# Side-chain swaps in a nanobody against a Streptomyces transferase

The target was a 4'-phosphopantetheinyl transferase family protein from an unclassified Streptomyces.

Target sequence: MLSDLLGCGAGDIRFDRHRCPGCGRTSHGRPFIRAPRTSMELSLSRSGPYWLCAVADGVRVGADIERVRPFNAGRLARLAEAVLTGGERSYLAEVPAERLPAEFIRCWTRKEAVTKASGIGIEAAMGRLDVHPERSRALVRHSVGGCPVNTWTVHNLPSGPDHFAAVAFPAE

Starting nanobody, numbered sequentially: QVQLQESGGGLVQPGGSLRLSCAASGDISSFFLTGWYRQSPGKQRELVATILYNGVILHVYSVKGRFTISRENAKNAWYLQMNSLKPEDTGVYYCHAETYTERMSWGQGTQVTVSS

Here is the predicted structure of the unmutated complex.
Amino acid sequence: MLSDLLGCGAGDIRFDRHRCPGCGRTSHGRPFIRAPRTSMELSLSRSGPYWLCAVADGVRVGADIERVRPFNAGRLARLAEAVLTGGERSYLAEVPAERLPAEFIRCWTRKEAVTKASGIGIEAAMGRLDVHPERSRALVRHSVGGCPVNTWTVHNLPSGPDHFAAVAFPAE
Amino acid sequence: QVQLQESGGGLVQPGGSLRLSCAASGDISSFFLTGWYRQSPGKQRELVATILYNGVILHVYSVKGRFTISRENAKNAWYLQMNSLKPEDTGVYYCHAETYTERMSWGQGTQVTVSS
């Protein structure tokens, strides 16, 4: 796929990372195609044997795929308090108990996709990033220094009973 | 309302290629996304690839870059080129679309069988 889009052999494609807007290091910045030179943007995510690759020409993109795992009630409550906004926790409070792990992971994938698209890792301000789980497609406000985009479209894709996938890109 | 019809499935030997086509009964230029899913025997439907209205492509790498999605708005169609097919690719392939109002459409499926 990439080799066809770039018009070169797969072995000629080189990758690197942008500097992180938060810390200035490349160790966790957005990946990009260093060679050949291109306006193609990409985001990578792995969950078990699966890789999700999002690519776009001239459009920032973030993507995440996560496996739904069981949580005991105490652990899930602690994770929700650490990661979710008050509105997101209120949404989960109305969800049947058997659906709680899936809905939590659905929120998580959205937050990951948005933070990847903006260029800041998940540990930055997760509890302040509202991903509107009550909507199937959401506009998410997220401003990062060095990124001109402050509003992101985020969408979950049907990906199977055990996984959630999300994609994020500039709302405009 | 919009109906989707897959074509291009069939029986193929390992290492072979197939090109799946999805034809829509209406204008697809306003679709938010168009894509392909598959369902292997005894398993649930899984994402293969999708292409969004703005050209964002999502692809599940478990197919190791062997599959390529494309979309032709003028023909109201999108495609899945499948190369280097393996027995694990056997299953029913469904085209899928979603409108801006979040209405989802699915095709009825086309069988792909990879067997010697």

Every structure, gain, loss and tie described here was estimated by computation, not measured.

## Step 1

The first binder swaps were Phe32Tyr, Leu52Asp and Leu58Val. Phe32 had rested against target Arg137, His155 and Phe169, binder Leu52 against Phe169, and binder Leu58 on a hydrophobic patch of target Leu52, Ala54, Leu157 and Val167.

The variant was inferior by the score, so the starting design remained the baseline. Val58 still reached the patch, but binder Tyr32 and Tyr53 lost target Phe169, and binder Glu98 lost its bonds to target Arg137 and His155. Placing charged Asp52 against a nonpolar ring was one plausible cost.

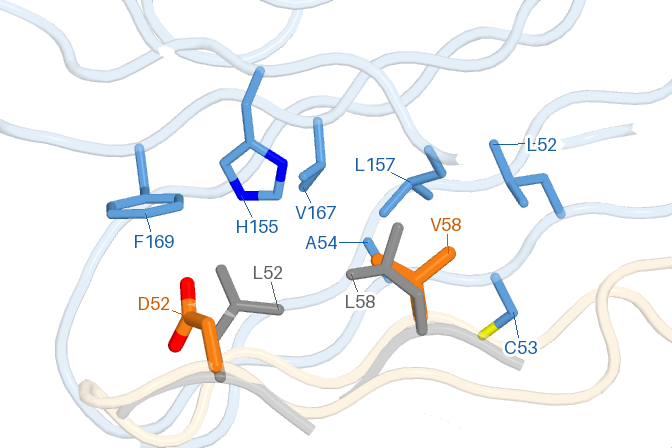
Leu58Val and Leu52Asp, with old side chains gray, new ones orange, and target residues including Leu157, Val167 and Phe169 blue. Only one of the repeated predictions is pictured each time, with dashes for its possible hydrogen bonds; some don't hold up in repeat predictions, and the text doesn't count them.

## Step 2

Val56Pro was paired with Leu58Val in CDR2. Binder Val56 had touched target Ala56, while Leu58 covered the hydrophobic patch.

This pair was superior by the score and became the baseline. The binder shifted, bringing Pro56 against target Val59 and Glu172 and Val58 against target Phe169. The backbone hydrogen bond to target Val55 passed from binder Ile57 to His59. Proline restricts the backbone and may have favored this arrangement, although neither swap was tested alone.

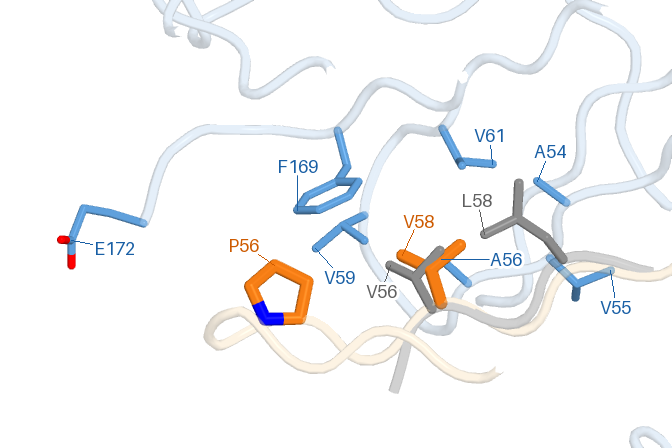
Leu58Val and Val56Pro near target Val59, Phe169 and Glu172, with the old binder laid onto the new pose.

## Step 3

Phe32Leu, Pro56Val and Val58Ile followed. On the target, Phe32 had contacted Arg137, His155 and Phe169; Pro56 had met Val59 and Glu172; and Val58 had met Phe169.

By the score, the result was inferior. Val56 and Ile58 took up the contacts those positions had made at the start, and Leu32 fell short of target Phe169. Undoing the shift or removing the aromatic ring could each have contributed.

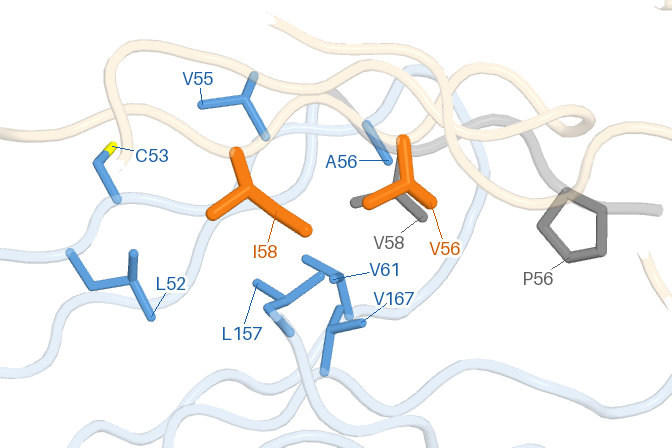
Val58Ile and Pro56Val near target Ala56, Leu157 and Val167, with the old binder laid onto the new pose.

## Step 4

This step combined Leu33Phe, Pro56Phe and Ile57Val. Leu33 had only grazed target His155 and Leu157, and Ile57 target Val55 through Asp57, whereas Pro56 lay against target Val59 and Glu172.

The combination was far inferior by the score, and no reliable placement of the binder emerged. Two added rings may have crowded the interface, but there were no contacts to confirm this.

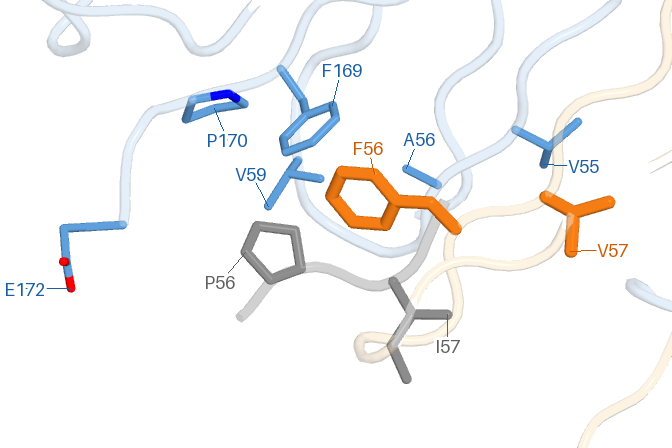
Pro56Phe and Ile57Val laid onto the earlier pose, near target Val55, Val59 and Glu172.

## Step 5

The binder next received Phe32Tyr, Asn54Ser and Pro56Gln. Phe32 and Asn54 had shared target Phe169, and Pro56 had touched target Val59 and Glu172.

The score was about level, and the baseline stood. Tyr32 lost target Phe169 and Ser54 scarcely reached it, but Gln56 now lay against both that ring and target Val59, perhaps offsetting the losses.

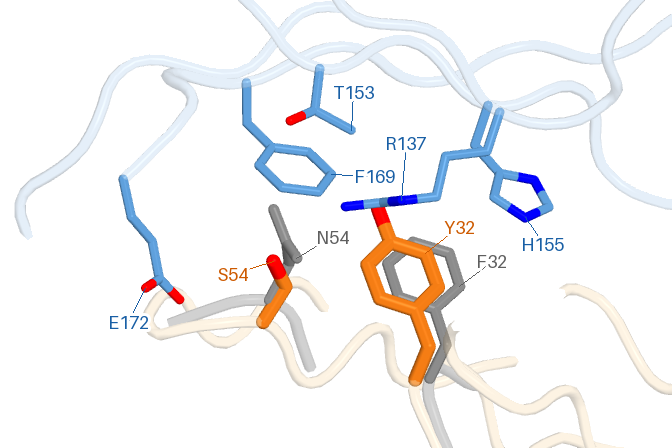
Phe32Tyr and Asn54Ser beside target Arg137, His155 and Phe169.

## Step 6

Asn54Ser was tried with Pro56Ala and Glu102Asp. Asn54 had contacted target Phe169, Pro56 had met target Val59 and Glu172, and Glu102 had hydrogen-bonded to target Ser136.

These swaps proved far inferior by the score. Asp102 kept its hydrogen bond and added a salt bridge to target Arg137, but the binder moved, Ala56 made little contact, and binder His59 lost its backbone bond to target Val55. Since Ser54 had been tolerated in step 5, the small alanine was a likelier cause.

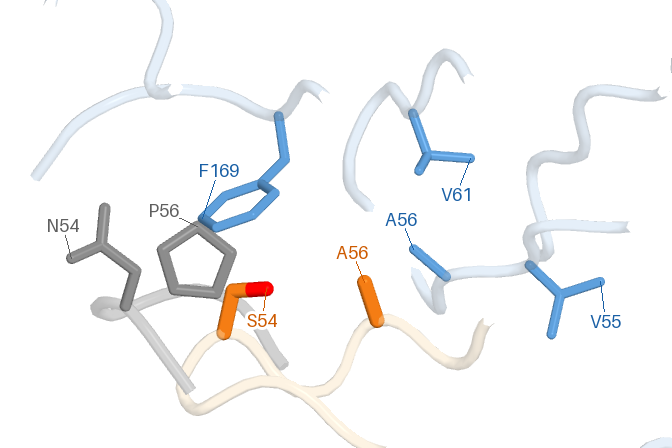
Pro56Ala and Asn54Ser near target Val55, Ala56 and Phe169, with the old binder laid onto the new pose.

## Step 7

Leu52Phe, Pro56Asp and Val58Pro all fell in CDR2. Binder Leu52 had touched target Leu157, Val167 and Phe169; Pro56, target Val59 and Glu172; and Val58, target Phe169.

The variant was far inferior by the score and had no dependable pose. Proline lacks an amide hydrogen and fits poorly within strands, so Pro58 may have disturbed backbone pairing with the target. Asp56 might also have been repelled by target Glu172.

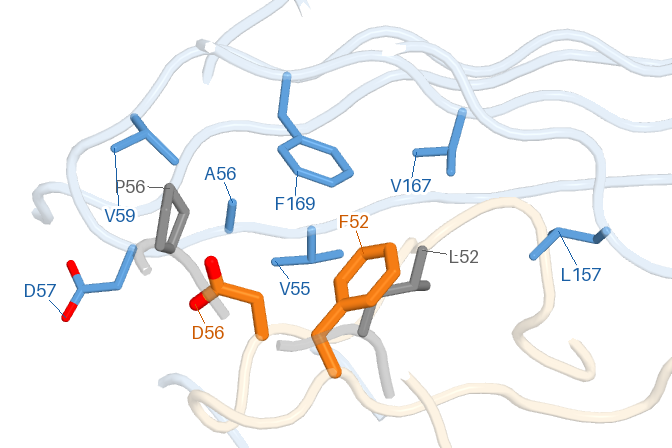
Leu52Phe and Pro56Asp laid onto the earlier pose, near target Asp57, Val59 and Phe169.

## Step 8

Ile28Val and Leu33Asn altered CDR1. Ile28 had made no lasting contact, and Leu33 had only brushed target His155 and Leu157.

The pair was comparable by the score and was not kept. Asn33 still brushed target His155, while binder Val60 lost target Ala54. Both swapped positions were probably too peripheral for these smaller residues to matter much.

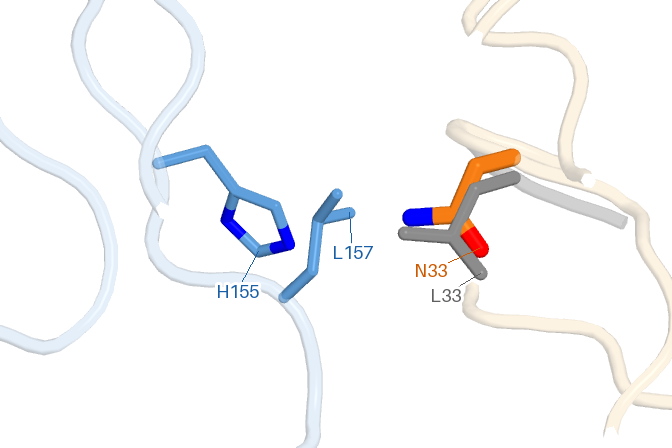
Leu33Asn beside target His155 and Leu157.

## Step 9

Leu52Tyr, His96Leu and Tyr100Arg came together. Binder Leu52 had sat against target Leu157, Val167 and Phe169, His96 had touched target Pro158, and the Tyr100 backbone had hydrogen-bonded to target Arg137.

Superior by the score, this design became the baseline, with all three swaps carried forward. Tyr52 kept target Val167 and Phe169 and added a hydrogen bond to target His155. The pose shifted, placing binder Tyr53 and Pro56 on target Phe169 and returning Val58 to the hydrophobic patch. Leu96 and Arg100 made only faint contact. Tyrosine, with a ring for the nonpolar surface and a hydroxyl for histidine, offered a plausible explanation, though its effect was not isolated.

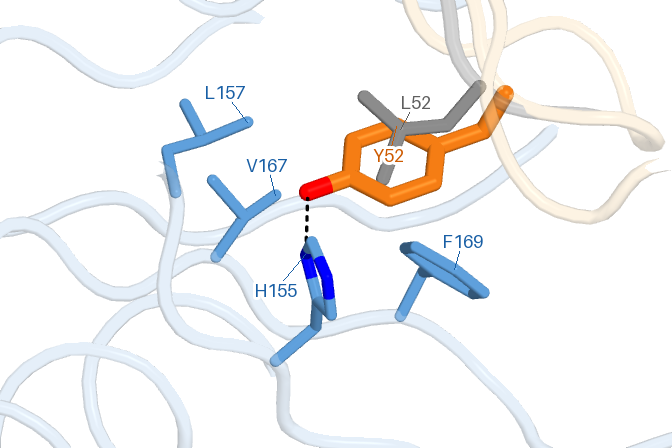
Leu52Tyr among target His155, Leu157, Val167 and Phe169.

## Step 10

The swaps were Thr50Ile, Tyr52Trp and Tyr53Phe. Thr50 had touched target Leu157. Both tyrosines had leaned on target Phe169, with Tyr52 hydrogen-bonded to target His155 and Tyr53 to target Glu172.

The outcome was inferior by the score. Trp52 preserved the histidine bond, but Phe53 had no hydroxyl for the glutamate, and binder Leu33 and Val58 lost target Leu157. The bulkier Ile50 and Trp52, both touching that leucine, may have displaced their neighbors.

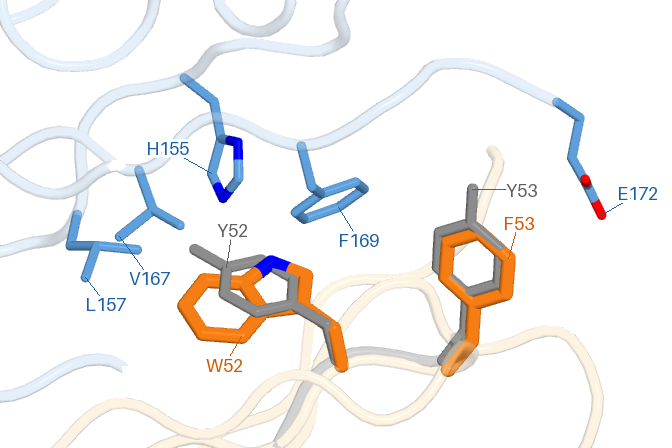
Tyr52Trp and Tyr53Phe near target His155, Phe169 and Glu172.

## Step 11

Tyr52Phe and Tyr53Asn replaced the same tyrosines, the hydrogen-bond partners of target His155 and Glu172 respectively.

The score marked this variant as inferior. In a shifted pose, Phe52 retained the packing but could not hydrogen-bond to the histidine, and Asn53 made no stable contact. This suggested a role for the Tyr52 hydroxyl, although the loss at 53 confounded the comparison.

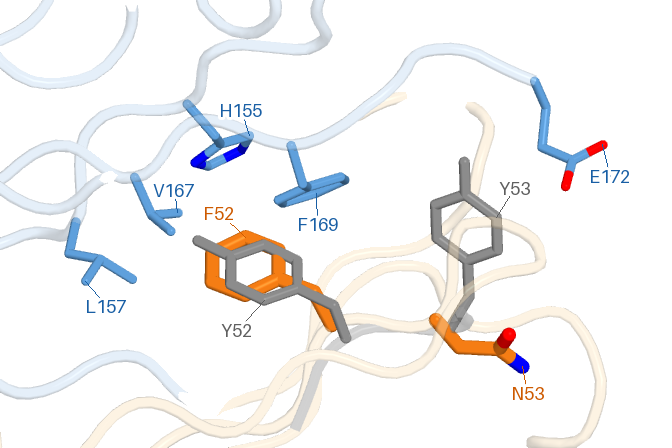
Tyr52Phe and Tyr53Asn near target His155, Phe169 and Glu172.

## Step 12

Thr34Val accompanied Pro56Val and Val58Ile. Thr34 had no persistent partner, Pro56 now lay on target Ala56 and Phe169, and Val58 occupied the hydrophobic patch.

The variant roughly tied by the score, leaving the baseline in place. Val56 and Ile58 preserved those contacts, and Val56 added target Val59. The same two swaps had appeared in step 3, so that setback probably depended on Phe32Leu or on the different baseline.

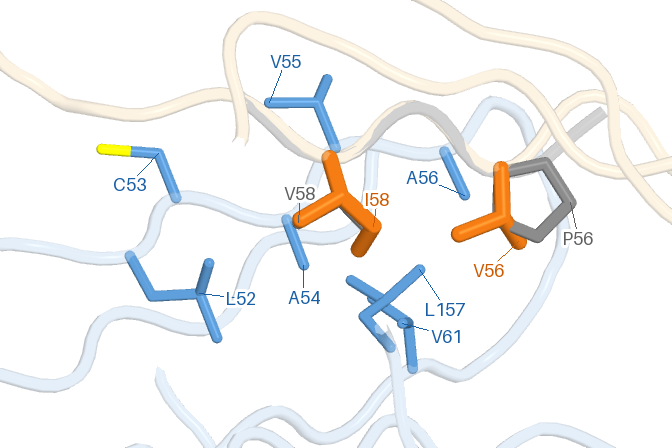
Val58Ile and Pro56Val beside target Leu52, Ala54, Ala56 and Leu157.

## Step 13

Phe32Leu was combined with His59Asn and Leu96Phe. Phe32 had spanned target Arg137, Thr153, His155 and Phe169, His59 had paired its backbone with target Cys53, and Leu96 had skimmed target Pro158.

This set was inferior by the score. As the binder shifted, Leu32 kept only target Arg137, Asn59 paired with target Val55, and Phe96 found no regular partner. As in step 3, leucine seemed too small a substitute for the ring at 32, though it was again not tested alone.

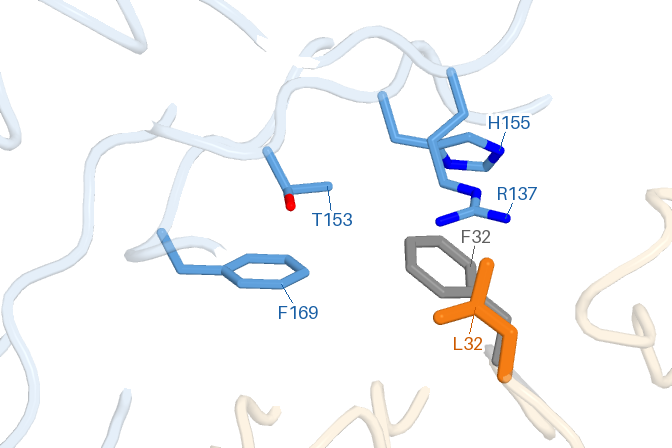
Phe32Leu among target Arg137, Thr153, His155 and Phe169.

## Step 14

Tyr53Glu and Glu102Asp were tested next. Tyr53 had engaged target Phe169 and Glu172, and Glu102 target Ser136 and Arg137.

By the score there was little difference, and neither swap was adopted. The pose moved, Glu53 lost steady contact, and Asp102 exchanged the serine hydrogen bond for a salt bridge to target Arg137. Either Tyr53 contributed little or the new contacts compensated for it.

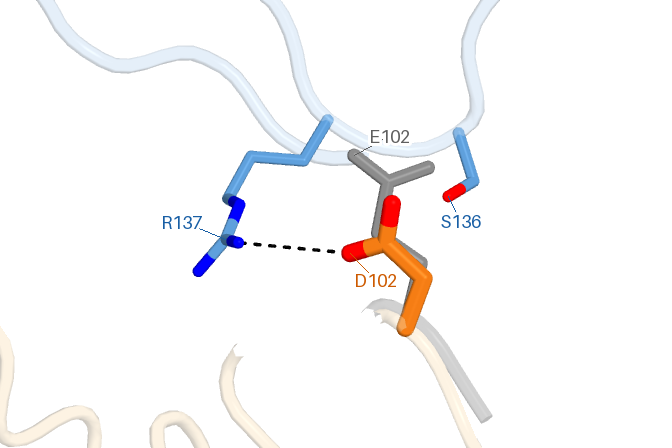
Glu102Asp beside target Ser136 and Arg137.

## Step 15

Tyr52Asn was paired with Pro56Ala. Tyr52 had covered target His155, Val167 and Phe169, and Pro56 had touched target Ala56 and Phe169.

The pair came out inferior by the score. Asn52 reached only target Phe169, the new alanine hardly met the target, and binder Glu98 lost its hydrogen bond to target His155. The smaller side chains probably left too much nonpolar surface uncovered.

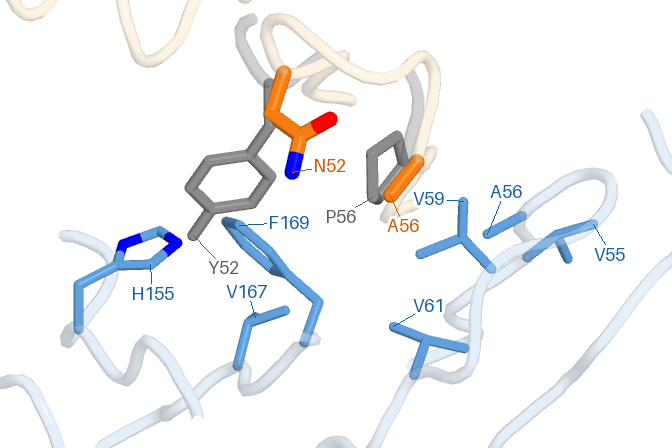
Tyr52Asn and Pro56Ala near target Ala56, His155, Val167 and Phe169.

## Step 16

Thr50Ile and Pro56Asn changed residues that had touched, respectively, target Leu157 and target Ala56 and Phe169.

Against the baseline, this design was inferior by the score. Binder Asn54 and Asn56 both missed target Phe169. Ile50 kept target Leu157, but binder Leu33 and Val58 lost it, just as in step 10. The repetition suggested that isoleucine at 50 held its neighbors away.

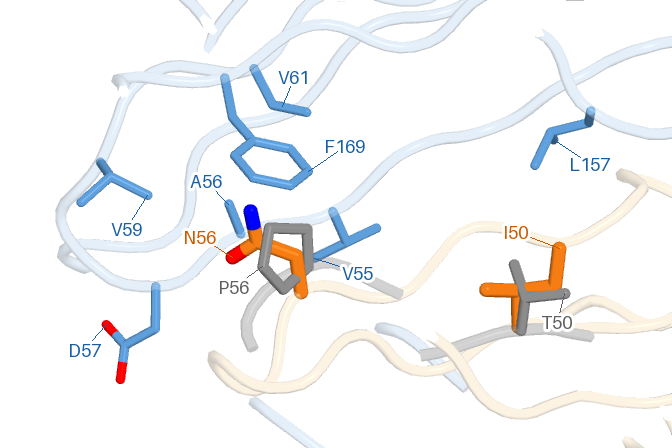
Pro56Asn and Thr50Ile near target Ala56, Leu157 and Phe169.

## Step 17

Leu33Arg, Tyr52Ile and Pro56Arg were introduced together. Leu33 had rested on target Leu157, Tyr52 on target His155, Val167 and Phe169, and Pro56 on target Ala56 and Phe169.

The result was far inferior by the score, with no trustworthy pose to inspect. Two long, charged arginines probably suited this largely nonpolar surface poorly, and isoleucine could not supply the tyrosine's hydrogen bond.

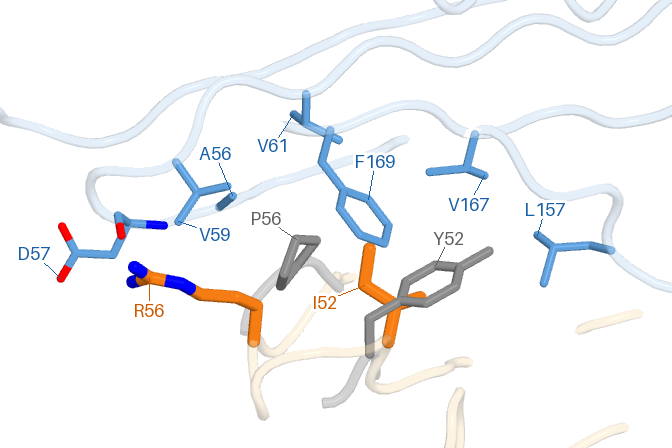
Pro56Arg and Tyr52Ile laid onto the earlier pose, near target Ala56, Val167 and Phe169.

## What the predictions favored

The best design came from step 9 and carried Leu52Tyr, Val56Pro, Leu58Val, His96Leu and Tyr100Arg. It was far superior to the start by the score, and its interface was predicted with confidence.

Final sequence: QVQLQESGGGLVQPGGSLRLSCAASGDISSFFLTGWYRQSPGKQRELVATIYYNGPIVHVYSVKGRFTISRENAKNAWYLQMNSLKPEDTGVYYCLAETRTERMSWGQGTQVTVSS

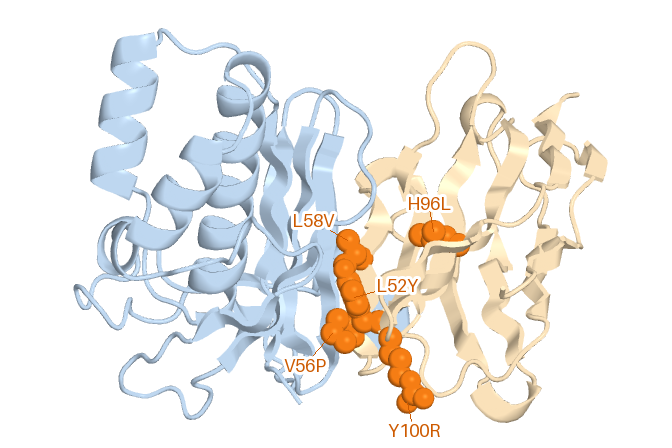
The final complex, with the target pale blue, the binder pale orange and side chains that differ from the start as orange spheres.

The predictions favored a binder that paired with a target strand and covered the adjoining hydrophobic surface. The backbones of binder Ile57, His59 and Tyr61 bonded to target Val55, Cys53 and Trp51. Around this core, binder Glu98, Thr99 and Glu102 made polar contacts in the region of target Ser136, Arg137 and His155, while binder Tyr37, Met104 and Trp106 met target Pro158.

The preferred binder side chains were an aromatic ring at 32, tyrosine at 52 to combine packing with a hydrogen bond to target His155, and compact nonpolar residues at 56 and 58. Proline and valine served there, with valine and isoleucine about equal on the best design; glutamine at 56 was also tolerated earlier. Positions 28, 34 and 53 appeared more forgiving.

The choices to avoid, all inferred from combined swaps, were leucine at 32, isoleucine at 50, small polar residues at 52, and alanine or asparagine at 56. Designs with phenylalanine or a charged residue at 56, accompanied by added bulk at 33 or proline at 58, had no reliable predicted pose.